The target is the PWI domain of human serine/arginine repetitive matrix protein 1: QLKFAECLEKKVDMSKVNLEVIKPWITKRVTEILGFEDDVVIEFIFNQLEVKNPDSKMMQINLTGFLNGKNAREFMGELWPLLLSAQENIAGIPSAFLEL

The starting binder is a nanobody of 122 residues: EVQLVESGGGLVQPGGSLRLSCAASGFTFDDYVMSWVRQAPGKGLEWIGRIYLNGITRYNPSLESLVTISRDNSKNTLYLQMNSLRAEDTATYYCARFNFPSSGGSDSYDYWGQGTTVTVSS

This is the structural model for those sequences.
Amino acid sequence: QLKFAECLEKKVDMSKVNLEVIKPWITKRVTEILGFEDDVVIEFIFNQLEVKNPDSKMMQINLTGFLNGKNAREFMGELWPLLLSAQENIAGIPSAFLEL
Amino acid sequence: EVQLVESGGGLVQPGGSLRLSCAASGFTFDDYVMSWVRQAPGKGLEWIGRIYLNGITRYNPSLESLVTISRDNSKNTLYLQMNSLRAEDTATYYCARFNFPSSGGSDSYDYWGQGTTVTVSS
């Protein structure tokens, strides 16, 4: 299924995002989806985000081949809002993480 | 009804090669990660590797040089190619379907075949 959440239309400038703060969440969430820690999938995601303007729709398309369509869509729908909120502050940290 | 049927086992000489097949039915094969697992006589289960929906594979590092997993989605079939076989590769070989946990976690593999036996012997 090639459905994209509306948030994926918005661009993220990764130079404004502290990716190192988000990587533990990515690892945990992917592990929850798969049921085990899988460095192949986790490193794929990290590499996709280690550019200035990641292609959100292409990321979801590629993740479908690892996670299936439903899981890939769900993961991107959770990840992208974190990135969008992170670029809105000087620390580069998602707003959901600041409460912690 | 989900079914997985392994075939291709038998007697093979040391140094030989063998290709096992797993015929899948009762589900959309293309949508699942699939794995091979083996059990030597008197031993526990040993994971061989898995193949993702897109054909990318991940192997048990101890077996990586000896095995290749592939799939043919048009035939609903999973394959295991084994080369340079040794006596310690004698085992029952199973294919298994990966079940993505949605929440709460459960067993990673929800359906298993009956297995096919490979004996490596002179």

The site comprises a largely nonpolar surface around target L34, F36, F66 and L67, the acidic pair D38 and D39, and the backbone of G65. The nanobody, numbered sequentially along its chain, meets the acids and G65 through CDR2, while F98, F100 and P101 of CDR3 gather around target L34. All structures described here are modelled, and the binding outcomes are predictions drawn from them. Each mutant is made from, and compared with, the best design so far, called the template.

The binding prediction for Y52F+L53S+S108T is a slight loss. Y52F removes the hydroxyl suited to hydrogen bonding with target D38, and L53S shortens a side chain lying against target G65 and N68. Binder S108 has no steady contact to lose. Either CDR2 change could be responsible, but the mutant cannot be placed reliably on the target.

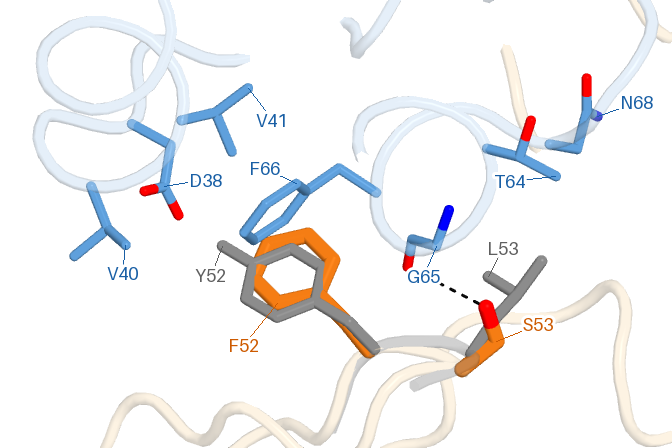
Y52F and L53S near target D38, G65, F66 and N68, with old side chains gray, new ones orange and target residues blue. The close-ups each come from a single predicted structure, whose polar contacts are dashed; the text follows the consensus of the predictions, so the two can differ.

The P101G mutant is predicted to bind slightly more weakly than the template. The proline rests on target I33, L34 and G35. Glycine gives up that ring and frees the backbone, which may loosen CDR3, although its own contacts are uncertain.

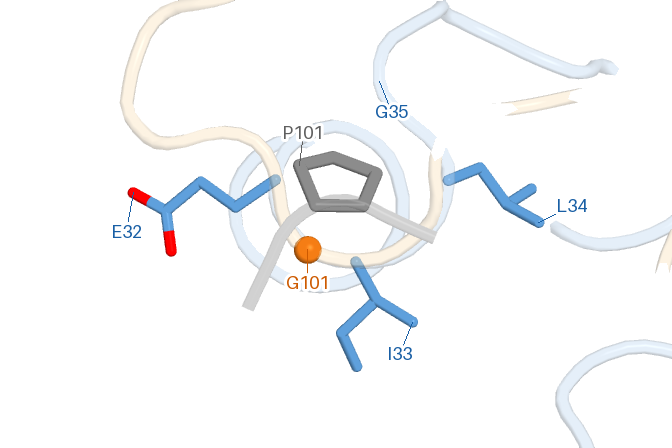
P101G beside target E32, I33, L34 and G35.

The Y52L+R58H+P101M mutant is expected to bind less avidly than the template. Leucine cannot reproduce the tyrosine's hydrogen bond to target D38, and histidine, shorter than arginine and mostly neutral, is a poor salt-bridge partner for target D39. Methionine also lifts the proline's constraint on CDR3. With no dependable model, these costs remain inferences.

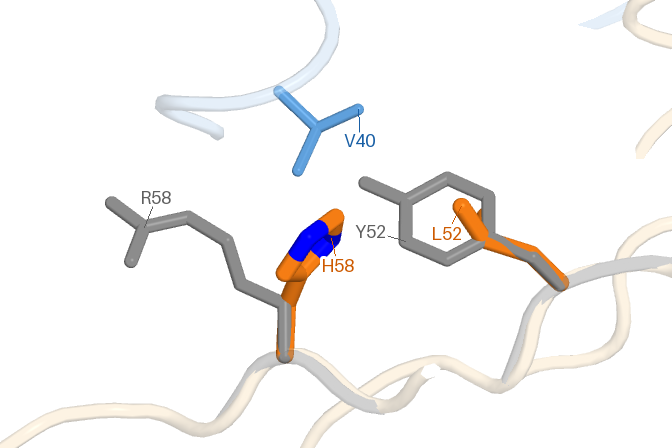
Y52L and R58H near target V40, with the template superposed on the mutant's pose.

Against the template, F98Q likely loses on computed binding. Binder F98 lies against target L34 and F36, and a polar amide may replace that packing poorly in this particular template. Where the glutamine would sit is unresolved.

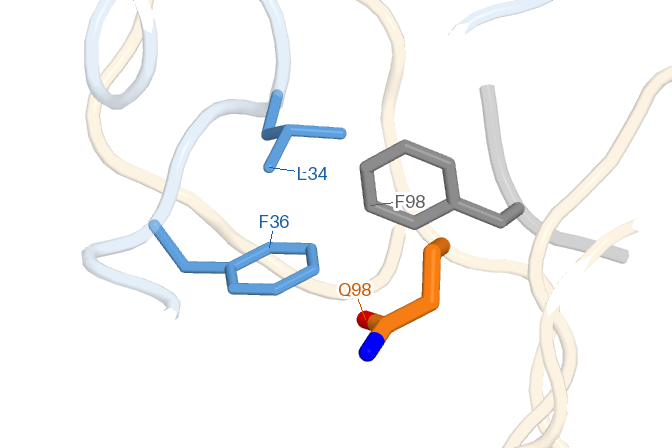
F98Q with target L34 and F36.

As a result of R58K+G104L, a little predicted affinity is gained. Lysine preserves both the salt bridge to target D39 and the contact with V40. In CDR3, leucine reaches target E32 where glycine had no steady partner, while binder P101 loses its contact with target I33. The added packing is a plausible source of the gain, but the substitutions are not separated here. This mutant becomes the template.

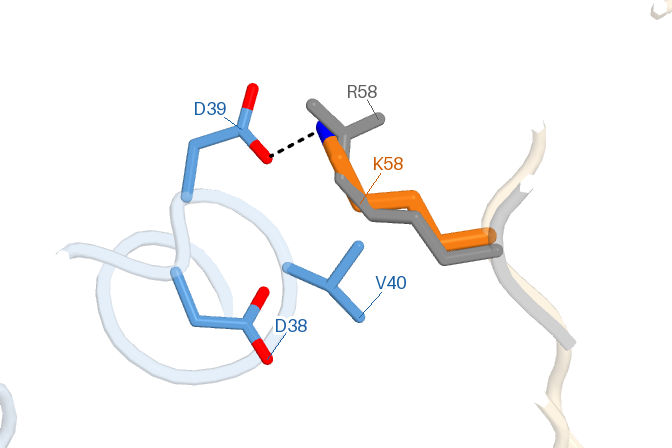
R58K with target D38, D39 and V40.

The prediction for I56S+K58Y+F100V is a large loss of binding. Serine offers target F66 less nonpolar surface than isoleucine, tyrosine has no charge to pair with target D39, and valine is probably too short to span target L34, L67 and N68 as F100 does in this template. No reliable complex emerges to apportion the loss.

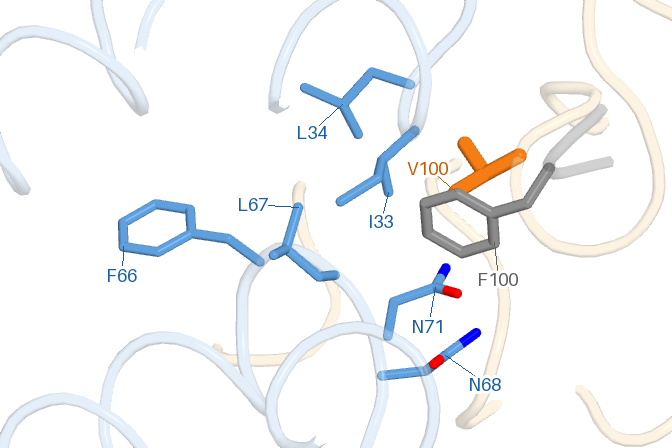
F100V among target L34, F66, L67 and N68.

Compared with the template, K58N+F98A+F100L is predicted to bind more weakly. Asparagine removes the charge facing target D39, and both aromatic rings around target L34 disappear. Leucine keeps position 100 hydrophobic, which may soften the loss, though the mutant's placement is too uncertain to tell.

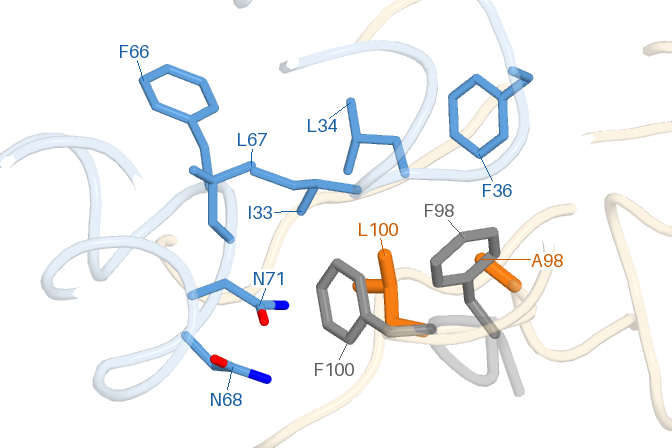
F100L and F98A near target L34, F36, L67 and N68.

The K58R+F98Q+P101G mutant is expected to bind much as the template does. Arginine retains the salt bridge to target D39. Binder Q98 keeps target F36 but releases L34, and binder F100 loses target L67 and N68. In apparent compensation, G101 forms a backbone hydrogen bond with target I33 and binder L104 reaches target F36. The template is retained.

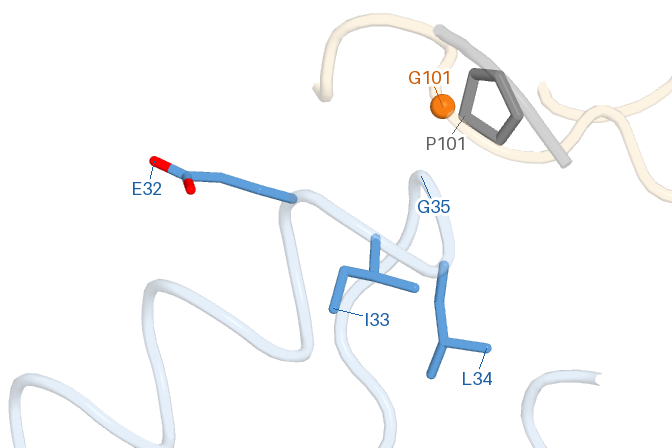
P101G alongside target residues E32 to G35.

Against the template, L53Y+F100D+L104Y likely loses heavily on predicted binding. Aspartate would bring a charge to target L34 and L67, where shedding its water should be costly. The tyrosines add bulk at positions that touch target G65 and N68 (binder 53) and target E32 (binder 104). The new contacts cannot be assigned with confidence.

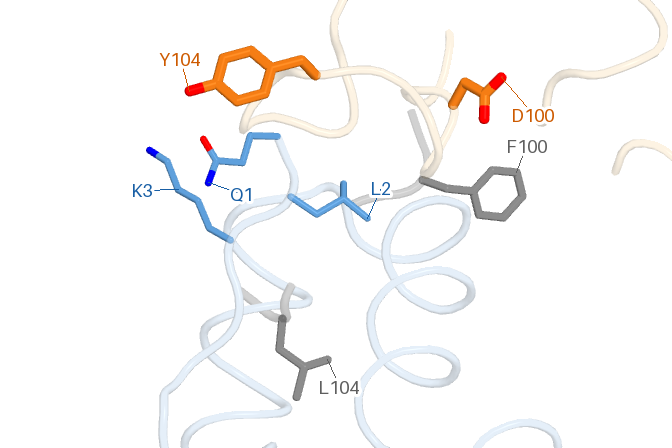
F100D and L104Y with target Q1, L2 and K3, the template superposed on the mutant's pose.

As a result of L53A+N54G+F100M, much of the predicted affinity is lost. Binder L53 and N54 both hydrogen bond to target G65 through the backbone. Smaller residues can still make such bonds, but they offer less packing and may let the turn relax, while methionine lacks the flat ring that covers target L34 and L67. The modelled complex is too doubtful to confirm either effect.

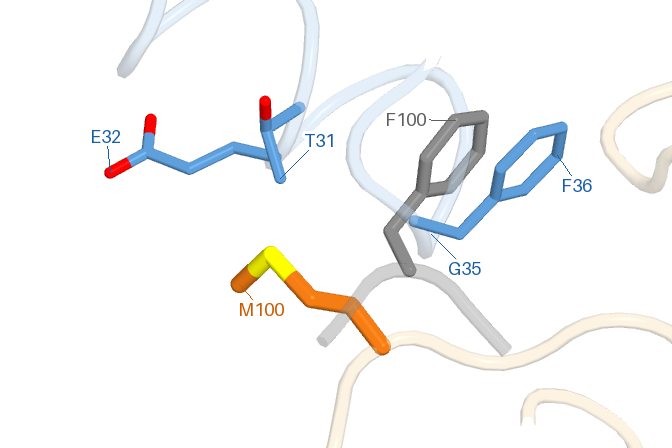
F100M with target T31, E32, G35 and F36, the template superposed on the mutant's pose.

The computed binding call for L53Q+I56M+F100H is a large loss. More polar side chains replace the leucine beside target G65 and the phenylalanine on target L34 and L67, and a flexible one replaces the isoleucine on target F66. A ring alone may not suffice at position 100, although the accompanying changes and an unsettled pose limit that inference.

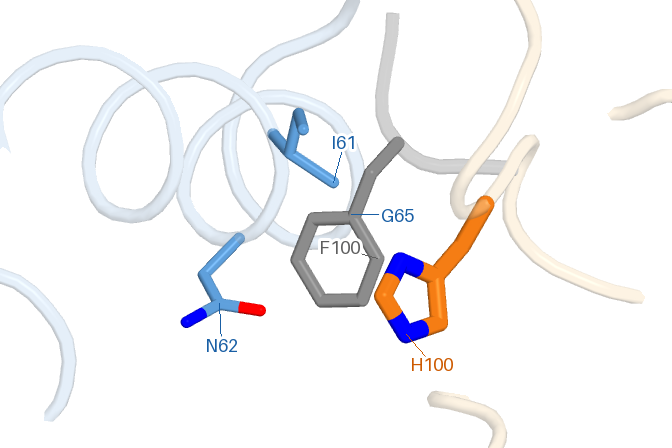
F100H with target I61, N62 and G65, the template superposed on the mutant's pose.

The F100T+L104R mutant is predicted to bind far more weakly than the template. Arginine could in principle pair with target E32, but no trustworthy model shows this. Threonine is small and polar, so lost packing against target L34, L67 and N68 is the likelier cause, consistent with the preceding mutants that replace F100.

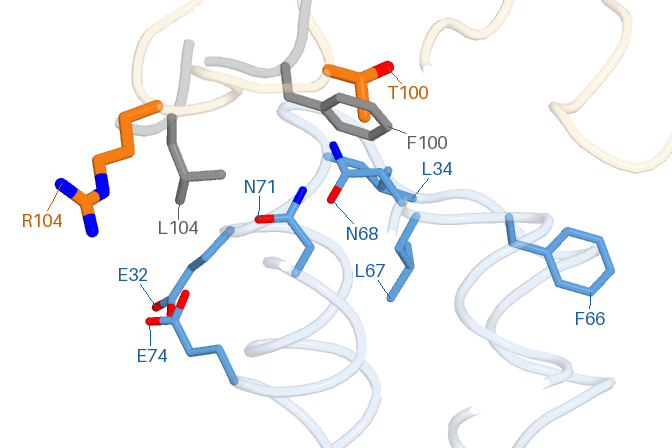
F100T and L104R near target E32, L34, L67 and N68.

F98Q, now made on the template carrying K58 and L104, is expected to leave binding about the same. Glutamine holds target F36 but not L34, binder F100 loses target N68, and binder S103 gains a backbone hydrogen bond to target E32. This adjustment of CDR3 may explain why a substitution that sets back the starting design is tolerated here. It is not carried forward at this step.

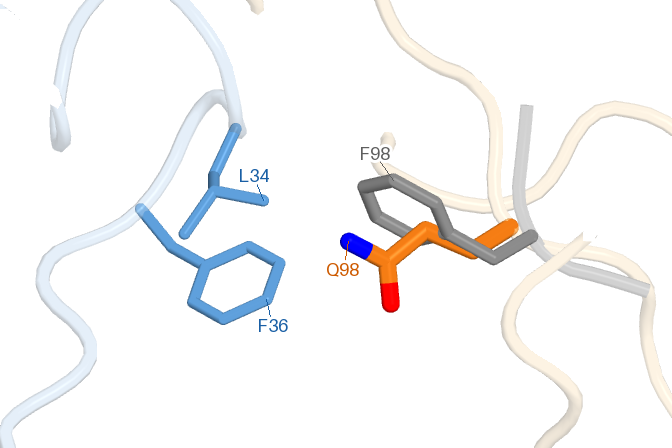
F98Q beside target L34 and F36.

Against the template, L104N likely ties on predicted binding. The leucine's packing on target E32 gives way to a glancing contact between asparagine and target G35. That packing therefore seems to contribute little, and the template keeps L104.

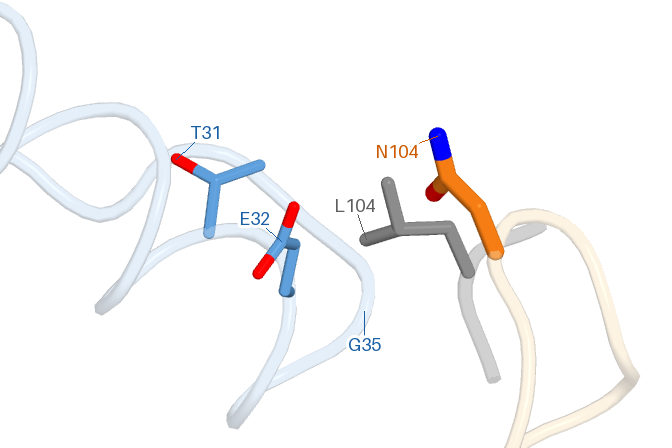
L104N near target T31, E32 and G35.

With F98Q+L104G, predicted affinity is neither clearly gained nor lost, and the template stands. Binder Q98 again retains target F36 and G104 only brushes target E32, while binder F100 loses target N68 and binder P101 loses target L34. These contacts appear dispensable. The mutant differs from the first F98Q mutant only in having K58, which hints that lysine helps accommodate the glutamine, though the contacts do not show how.

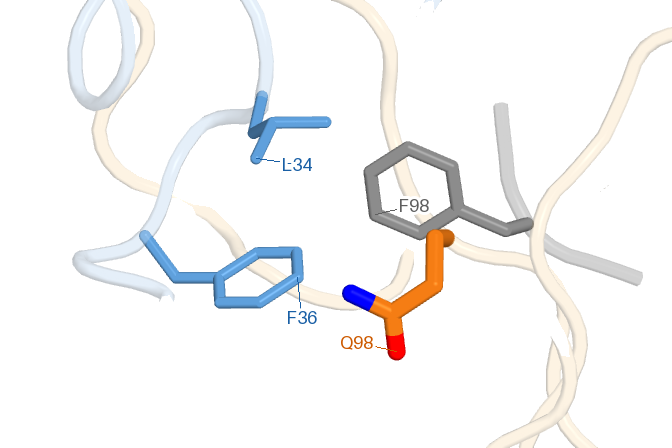
F98Q shown with target L34 and F36.

The binding prediction for R50H+N54M+P101T is a large loss. Binder R50 both lies against target F36 and forms a salt bridge with D38, a double role that histidine is unlikely to fill. The other substitutions alter the turn at target G65 and remove the proline on target L34 and G35. No convincing pose is found, and any of the three may contribute.

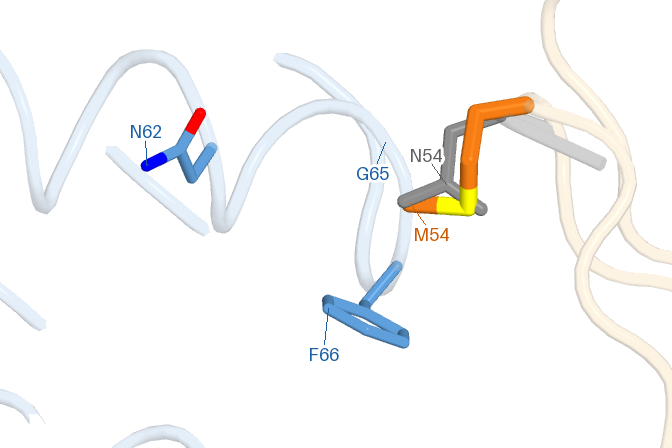
N54M near target N62, G65 and F66.

The V33I+F98Q+S102A mutant is predicted to bind more tightly than the template, and replaces it. In CDR1, binder I33 grazes target L34 as well as the F66 that valine brushed. Binder A102 comes lightly against target E32, I33 and G35, where serine had no steady contact. Q98 keeps target F36 without L34, and binder P101 withdraws from target L34 and G35. Since F98Q alone is neutral on the same template, the gain probably involves V33I, S102A or both, perhaps through a closer nonpolar fit, but such faint contacts do not fully explain it.

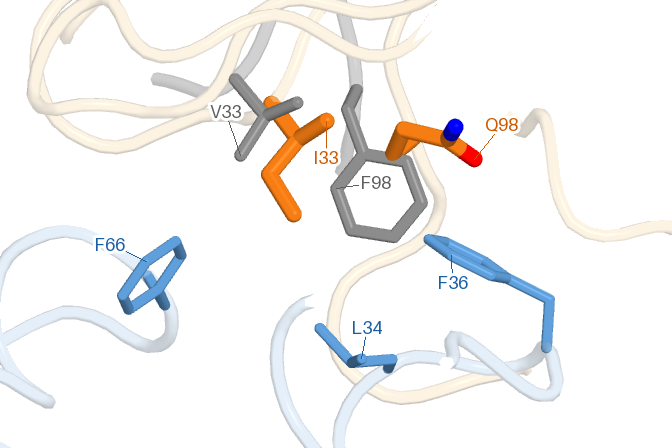
F98Q and V33I with target L34, F36 and F66.

The R50W+I56M mutant is expected to bind less avidly than the template. Tryptophan still lies on target F36 and methionine on target F66, but the salt bridge from position 50 to target D38 is gone. Binder K58 picks up D38 and binder Y52 gains target V41, apparently without making good the loss. This suggests that the charge at position 50 matters, although I56M may share the cost.

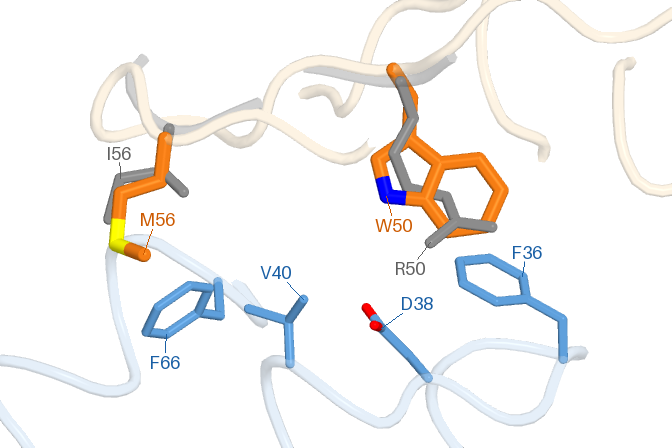
R50W and I56M with target F36, D38, V40 and F66.

Against the template, S108P likely wins narrowly on predicted binding, and it is carried forward. The CDR3 serine only skims target G35 and F36, and proline makes no steady contact, so the contacts do not account for the gain. Proline may instead restrain the loop in a useful shape.

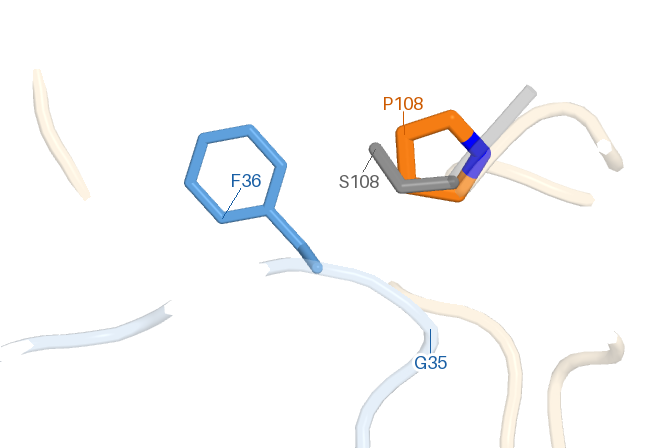
S108P near target G35 and F36.

The best design overall is V33I+R58K+F98Q+S102A+G104L+S108P, which is predicted to bind far better than the starting nanobody, through an interface modelled with moderate confidence. Its sequence is: EVQLVESGGGLVQPGGSLRLSCAASGFTFDDYIMSWVRQAPGKGLEWIGRIYLNGITKYNPSLESLVTISRDNSKNTLYLQMNSLRAEDTATYYCARQNFPASLGSDPYDYWGQGTTVTVSS

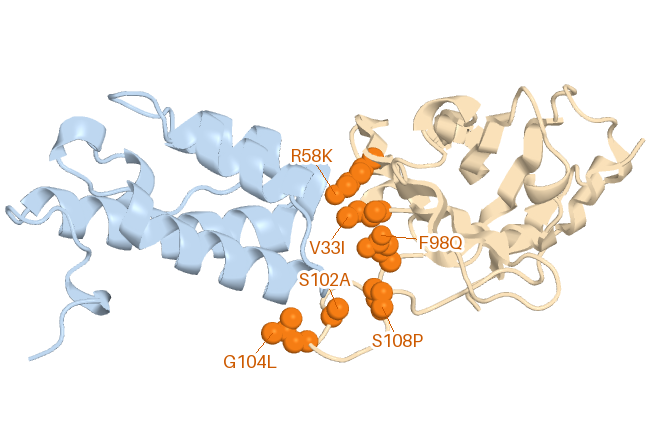
The final complex, with the target pale blue, the binder pale orange and the side chains that differ from the start as orange spheres.

Against this target, the predictions favor an interface carried by CDR2 and by F100 of CDR3. Positive side chains should face the acidic pair: arginine at binder position 50, which serves target D38 and F36 together, and lysine or arginine at 58 for target D39. Binder Y52 supplies a hydrogen bond to target D38 and a ring against V40 and F66, binder I56 adds nonpolar contact with target F66, and binder L53 and N54 hold their backbone against target G65. Position 100 appears to need a large hydrophobic ring on target L34 and L67. Every mutant lacking it fares worse, although each also carries other substitutions.

The predictions disfavor combinations that remove the positive charges, strip the hydroxyl from Y52, remodel the turn at 53 and 54, or put a smaller, polar or charged residue at 100. They leave more freedom at the periphery, where positions 98 and 104 accept polar or nonpolar residues in a suitable template, and where gains accompany modest nonpolar substitutions at binder positions 33 and 102 and a proline at 108.